Q: The target is the host attachment protein from Alphaproteobacteria, possibly just one domain of it.

Target sequence: MKPVRTLVLIANEREARILENAGVGKGLAELSSLDASAINSEAIEYADTPGRSRAAPGTARHGFEPPTSERRQARDAFAAHVLDALHAQAAKGGHERLILAAPPKMLGELRGGLGQLADKVTGSLDKDIVKVPARDLPRHFEAIAAF

Starting binder sequence: MSLKERIEDILYEVVDEFKEEFDDEEIKKLFSEKEVEKLLNFLYLLAKQYISPEEALYKVLDYIFAYYEEDLDEEEDIKKLKKIKKKFFKKYFQ

Modelled complex:
Amino acid sequence: MKPVRTLVLIANEREARILENAGVGKGLAELSSLDASAINSEAIEYADTPGRSRAAPGTARHGFEPPTSERRQARDAFAAHVLDALHAQAAKGGHERLILAAPPKMLGELRGGLGQLADKVTGSLDKDIVKVPARDLPRHFEAIAAF
Amino acid sequence: MSLKERIEDILYEVVDEFKEEFDDEEIKKLFSEKEVEKLLNFLYLLAKQYISPEEALYKVLDYIFAYYEEDLDEEEDIKKLKKIKKKFFKKYFQ
């Protein structure tokens, strides 16, 4: 019987980690990681650039955007980048399952952008566990997966 | 009543309570029909992770409050949300 291979995405609004489980009891091995700092420098044109405040290209001139809108835009931009990386890992093939962990809003955004990968999702956690060492991660998933 | 119908009822009851408790127009944007529908569809997916309907409802209710708390910046608003959370958990799971 062939072991079930699982792709695991752990993210928050600033960091993401893509890991693999190669079968029950095999733990988690990190495949890649991402940091929002590279995306923030590309995606944000507001108070840190000439012209002071803008939320997005083409927006009519207004006052400063509220902090919640700015946070949402940064989260959505990072989520899109994370999804691109996840699709790249999935395109290498061989994973039957996908498991996600992220804070509520980030989790919703990630799940909404999965496309064809959505059918592979067997579980999710609405937790920020990005900083948890890989050897401790299986404990956090024990209700939804055996790693 | 089906699990999906129970989830929908709980979400809209929470949203109605939020609309009564939060008068700030920026906060009220979190409860637009489009935003609530997006959340509802995710709650259906979340509930599928659980075999027990009662566990699923518990996790769904917990997620709803965590979801809205993320958008609140002011300590007073977060305290108000947590008070509402305690009310709903007492109502449904005491």

A: The structures and binding effects that follow, however plausible, are computed rather than measured.

Q: True or false: L45E strengthens binding to the target.

A: False; binding is predicted to weaken, and the starting design stays. L45, in the binder's third helix, rests against the target's R111, whereas the glutamate variant has no reliable docked position. An acid beside an arginine sounds attractive, but arginine also has a hydrocarbon stretch, and a nonpolar partner probably suits it better here.

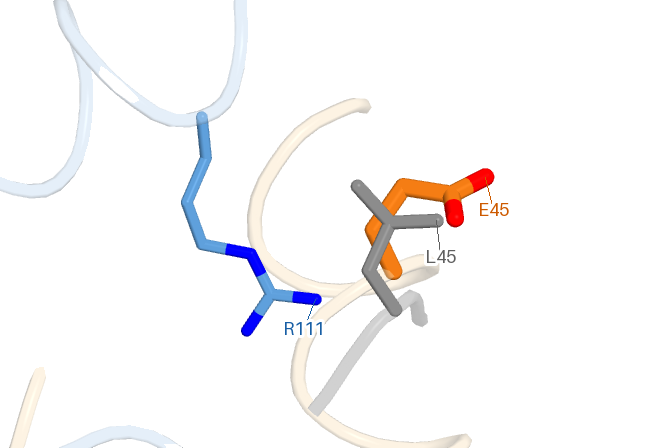
L45E beside the target's R111, with the old side chain gray, the new one orange and target residues blue. Throughout, dashed lines are the polar contacts of just the one model drawn; the discussion ignores those that don't recur across predictions.

Q: In short, what is the expected effect of D71Q?

A: It is expected to diminish binding, so D71 stays. This aspartate, in a loop after the binder's fourth helix, forms a salt bridge with the target's K105. Glutamine is polar but uncharged, and with it the complex cannot be placed with confidence. The charge pairing seems to matter.

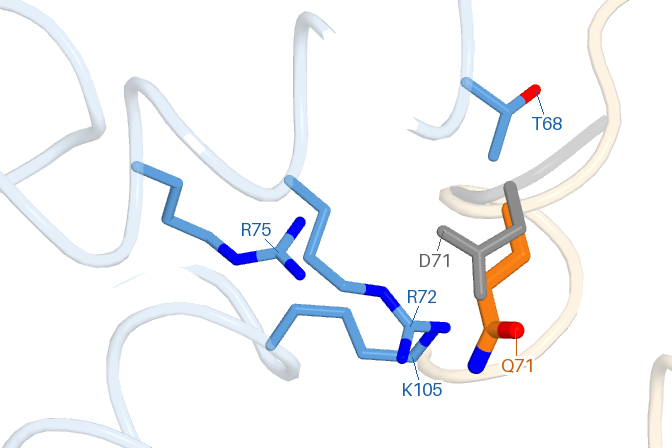
D71Q laid onto the earlier design's pose, with the target's T68, R72, R75 and K105.

Q: What is the net effect on binding of E35A?

A: A predicted net loss, and the change is dropped. E35, in the binder's third helix, makes a salt bridge with the target's R72. Alanine has neither the charge nor the reach for that, which may be why no dependable pose emerges.

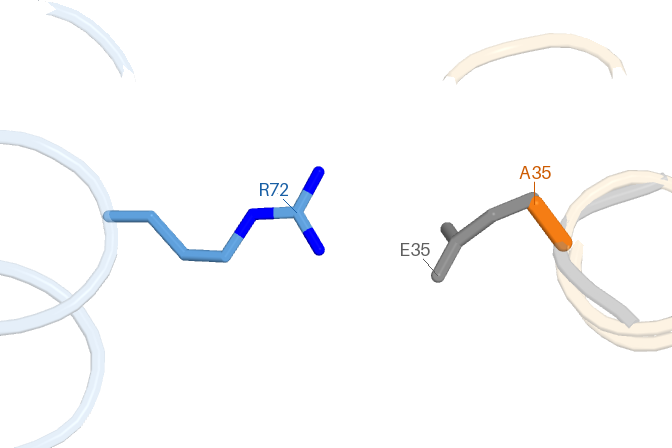
E35A laid onto the earlier design's pose, with the target's R72.

Q: What does E35K do to the strength of the complex?

A: It weakens it in the prediction, so the starting design remains the best so far. Lysine restores length but offers the target's R72 a like charge, and the binder's placement is again uncertain. Together with the alanine trial, this suggests that the acid is what counts.

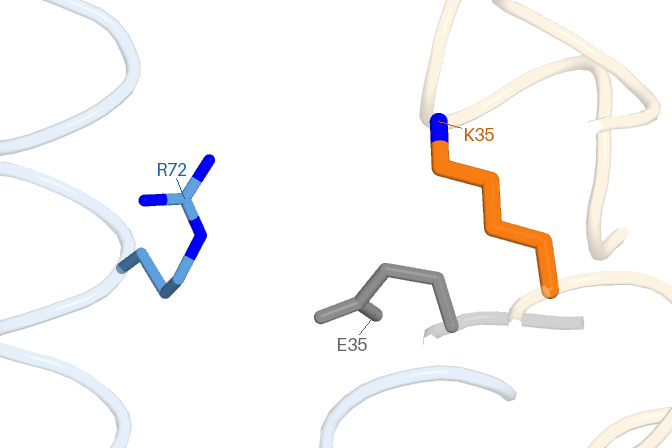
E35K shown with the target's R72.

Q: Should L30D go into an affinity-maturation round?

A: Yes; it is predicted to boost binding and is carried forward. L30, in the binder's second helix, only grazes the target's R72. Aspartate forms salt bridges with both R72 and K105 of the target, so an acid appears to make better use of this basic patch.

The binder also shifts. Its Q49 gains a hydrogen bond to the target's R111, and its D71 bridges to the target's R71 while nearing the like-charged E13 there. The binder's E70 slips off the target's P104. The gain may therefore reflect the new pose as well as the aspartate's own contacts.

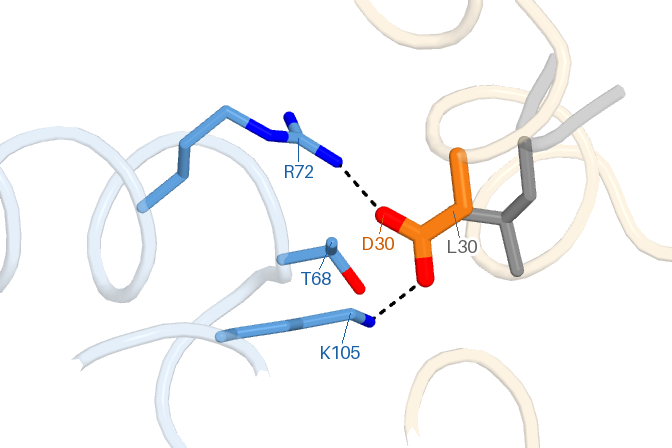
L30D with the target's T68, R72 and K105.

Q: I'm thinking about F42I for the binder. Worth it?

A: Probably, yes. A large gain in binding is predicted, and it joins L30D in the best design so far. F42, in the binder's third helix, lies against the target's L107, G108 and R111. Isoleucine touches only G108, while the binder's Y63 gains a hydrogen bond to that glycine's backbone. Glycine leaves the surface of the target's helix exposed, and a compact side chain may let the binder settle against it more snugly, despite touching fewer residues.

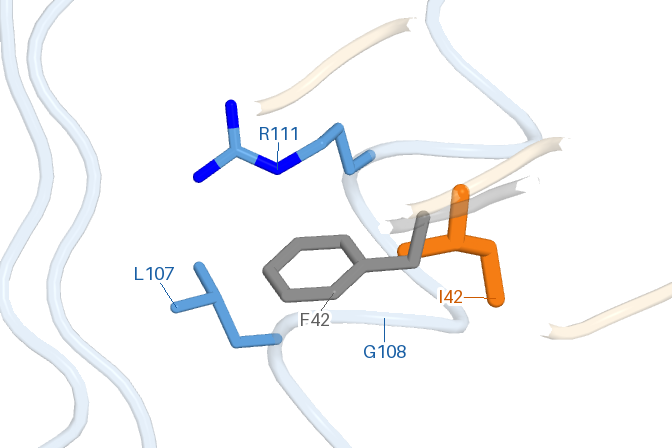
F42I with the target's L107, G108 and R111.

Q: True or false: Q49E strengthens binding.

A: True, predicted binding improves, and the change is kept alongside L30D and F42I. Q49, in the binder's third helix, hydrogen-bonds to the target's R111 and S124 and sits against its V121 and G123. Glutamate keeps those partners, turns the R111 link into a salt bridge and also bonds to the backbone of S124. It likely helps by adding a complementary charge with almost no change in shape.

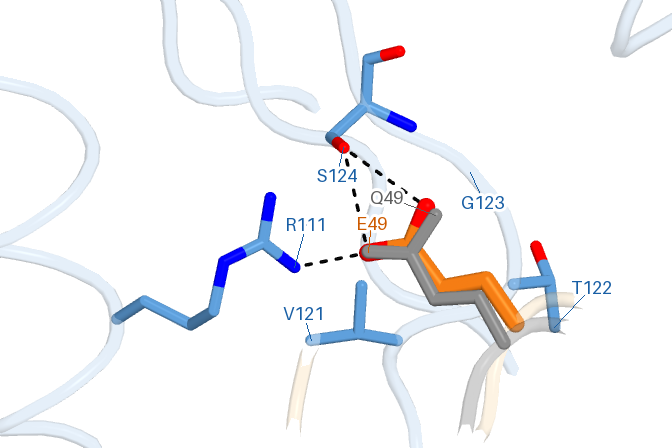
Q49E with the target's R111, V121, T122, G123 and S124.

Q: Briefly, what should I expect from E70Q?

A: Essentially no effect on predicted binding, so E70 stays. In the binder's fourth helix, it lies along the target's P103, P104 and K105 and hydrogen-bonds to the K105 backbone, but sits near the target's negatively charged E13. Glutamine replaces that repulsion with a hydrogen bond and keeps the backbone bond, though it loses touch with P103. Elsewhere, the binder's E26 meets the target's P66. These small gains and losses may simply cancel.

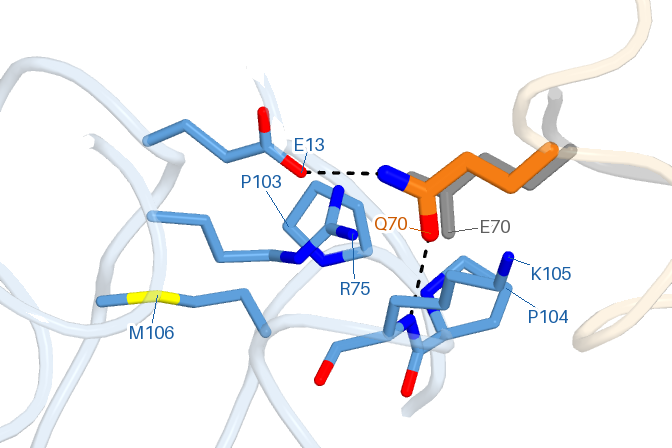
E70Q with the target's E13, R75, P103, P104, K105 and M106.

Q: What is the net effect of altering the best design so far with Y67F?

A: No net effect is predicted, and the tyrosine is retained. Y67, in the binder's fourth helix, leans on the target's P104 and K105, and phenylalanine does the same. The binder's D73 also comes near the target's like-charged E65, at no evident cost. The ring seems to do the work, with little need for the hydroxyl.

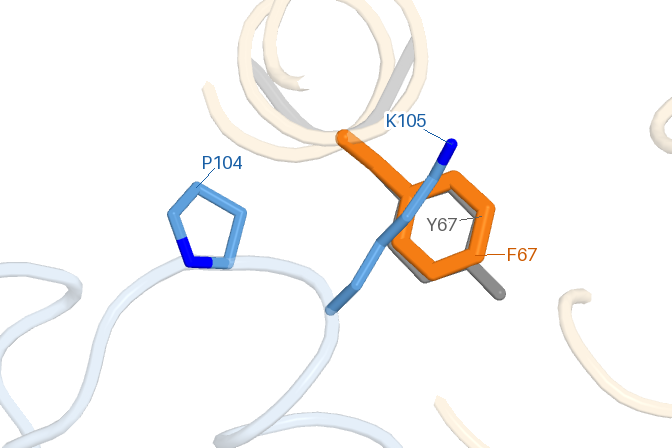
Y67F with the target's P104 and K105.

Q: What does Y67E do to the strength of the complex?

A: It weakens it greatly in the model and is set aside. The ring that covers the target's P104 and K105 is gone, and no convincing pose is found. Glutamate could in principle pair with the lysine, but it makes a poor cover for proline. This position probably needs the broad nonpolar face that tyrosine and phenylalanine share.

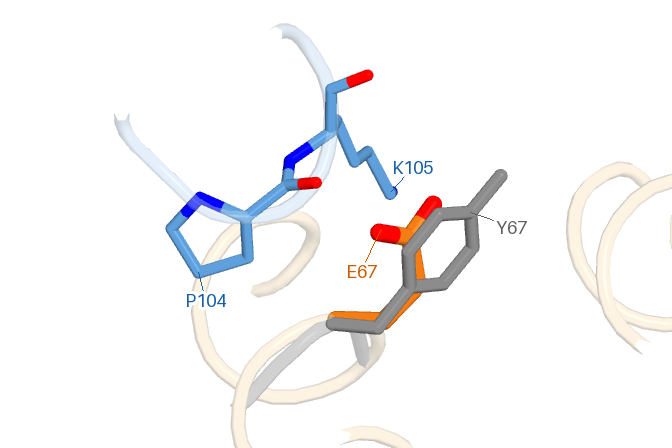
Y67E laid onto the earlier design's pose, with the target's P104 and K105.

Q: Should I42M go into affinity maturation?

A: No; it is predicted to undermine binding, so I42 stays. Both side chains rest on the target's G108, so the contacts alone do not explain the difference. Methionine is longer and more flexible, and may fit this spot less neatly than the branched isoleucine.

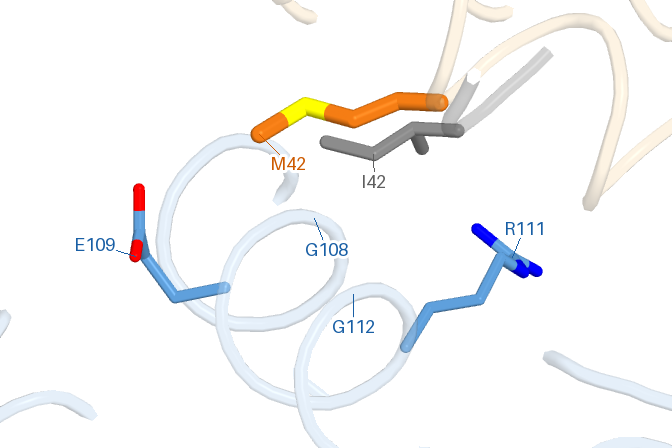
I42M with the target's G108, E109, R111 and G112.

Q: How about E70W? Is it worth making?

A: Probably not; binding is predicted to fall, and E70 is kept. Tryptophan still lies along the target's P103, P104 and K105, and it hydrogen-bonds to the target's E13, but the bond to the K105 backbone disappears. The binder's Y67 also stops packing against P104, and its D71 against K105. Since glutamine is tolerated here, the likely problem is a bulky ring disturbing its neighbors, rather than the loss of charge.

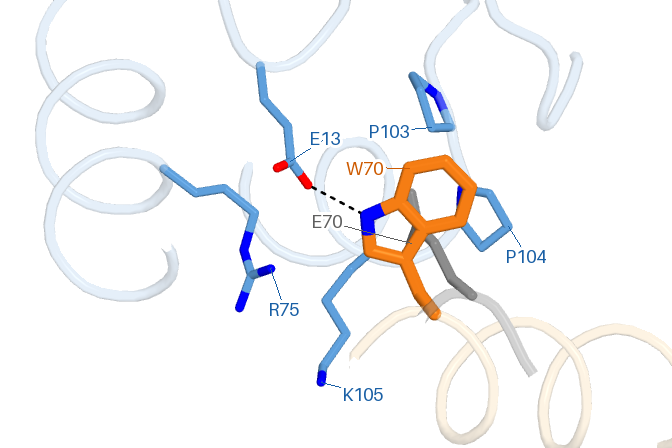
E70W with the target's E13, R75, P103, P104 and K105.

Q: True or false: I42F strengthens binding, now that the binder carries E49.

A: False; modelled binding gets weaker, and isoleucine remains. Phenylalanine reaches the target's L107 and R111 again, as well as G108, but other contacts suffer. The binder's L46 leaves the target's R111, its E49 leaves V121, and its Y63 loses the hydrogen bond to the G108 backbone. The binder's D71 also nears the target's like-charged E13. The ring appears to gain its own contacts at the expense of those around it.

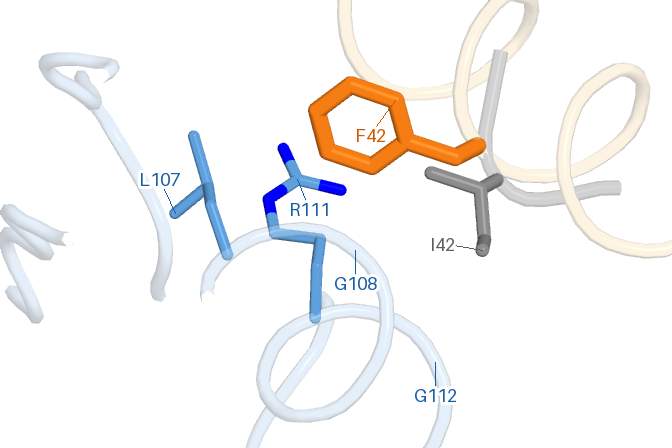
I42F with the target's L107, G108, R111 and G112.

Q: What is the expected effect of K38M?

A: It is expected to diminish binding sharply, so K38 stays. This lysine, in the binder's third helix, forms a salt bridge with the target's E109. Methionine has a similar shape without the charge, and the variant finds no trustworthy docking arrangement. That points to the salt bridge as an important anchor.

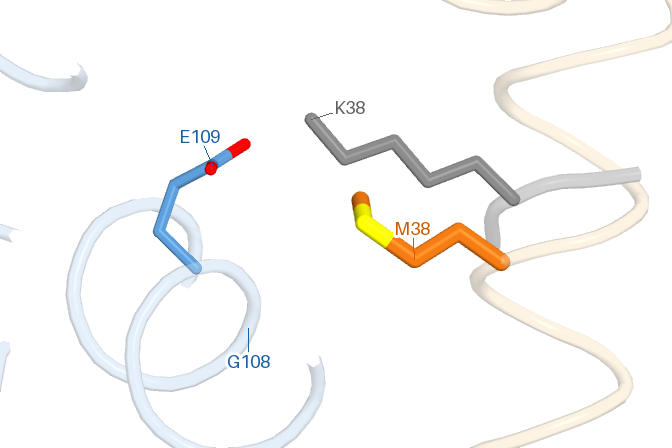
K38M laid onto the earlier design's pose, with the target's G108 and E109.

Q: What is the net effect on binding of E35F?

A: A large net loss is predicted, and the change is rejected. In the best design so far, the binder's E35 only brushes the target's R72. Phenylalanine does no more, and the pose shifts. Such slight contacts do not account for so large a drop, though the acid may still help through longer-range attraction to the basic patch. That would fit the alanine and lysine trials too.

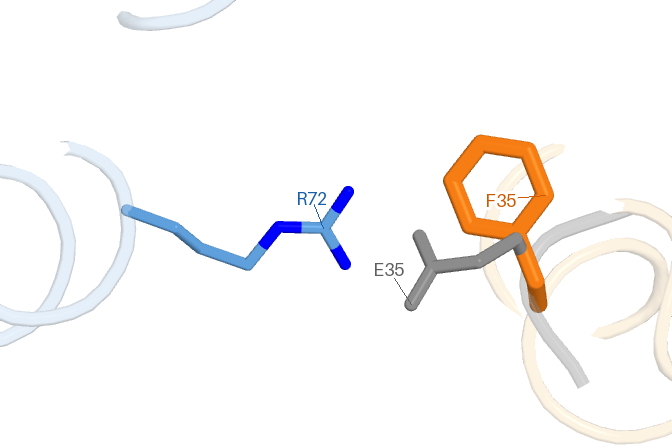
E35F with the target's R72, showing the old binder laid onto the new pose.

Q: Which design comes out best overall?

A: The one carrying L30D, F42I and Q49E. It is predicted to bind far better than the starting design, and its interface is modelled with confidence.

Final binder sequence: MSLKERIEDILYEVVDEFKEEFDDEEIKKDFSEKEVEKLLNILYLLAKEYISPEEALYKVLDYIFAYYEEDLDEEEDIKKLKKIKKKFFKKYFQ

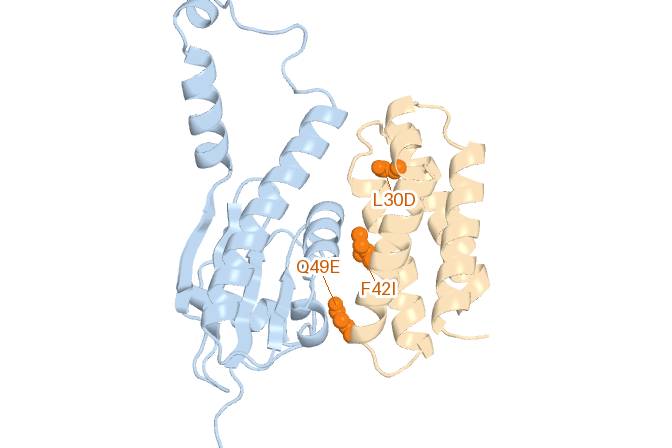
The whole final complex, with the target pale blue, the binder pale orange and the side chains that differ from the start as orange spheres.

Q: What does this target want from a binder?

A: The predictions favor well-placed charges around a close-fitting nonpolar center. On the binder, that means acids at 30 for the target's R72 and K105, at 49 for its R111 and at 71 for its K105, plus lysine at 38 for its E109. Glutamate is also favored at binder position 35, even with little direct contact.

In the center, they favor isoleucine at binder position 42 against the target's G108, leucine at 45 against its R111, and tyrosine or phenylalanine at 67 over its P104 and K105. Binder position 70 accepts glutamate or glutamine, both of which bond to the target's backbone. The binder's Y63 also bonds to the backbone, at the target's P104 and G108, although no trial tests it directly.

The changes to avoid in the binder, going by the predictions, are removing the charges at 35, 38 or 71, putting acids at the packing positions 45 and 67, using methionine or phenylalanine at 42, and crowding 70 with tryptophan.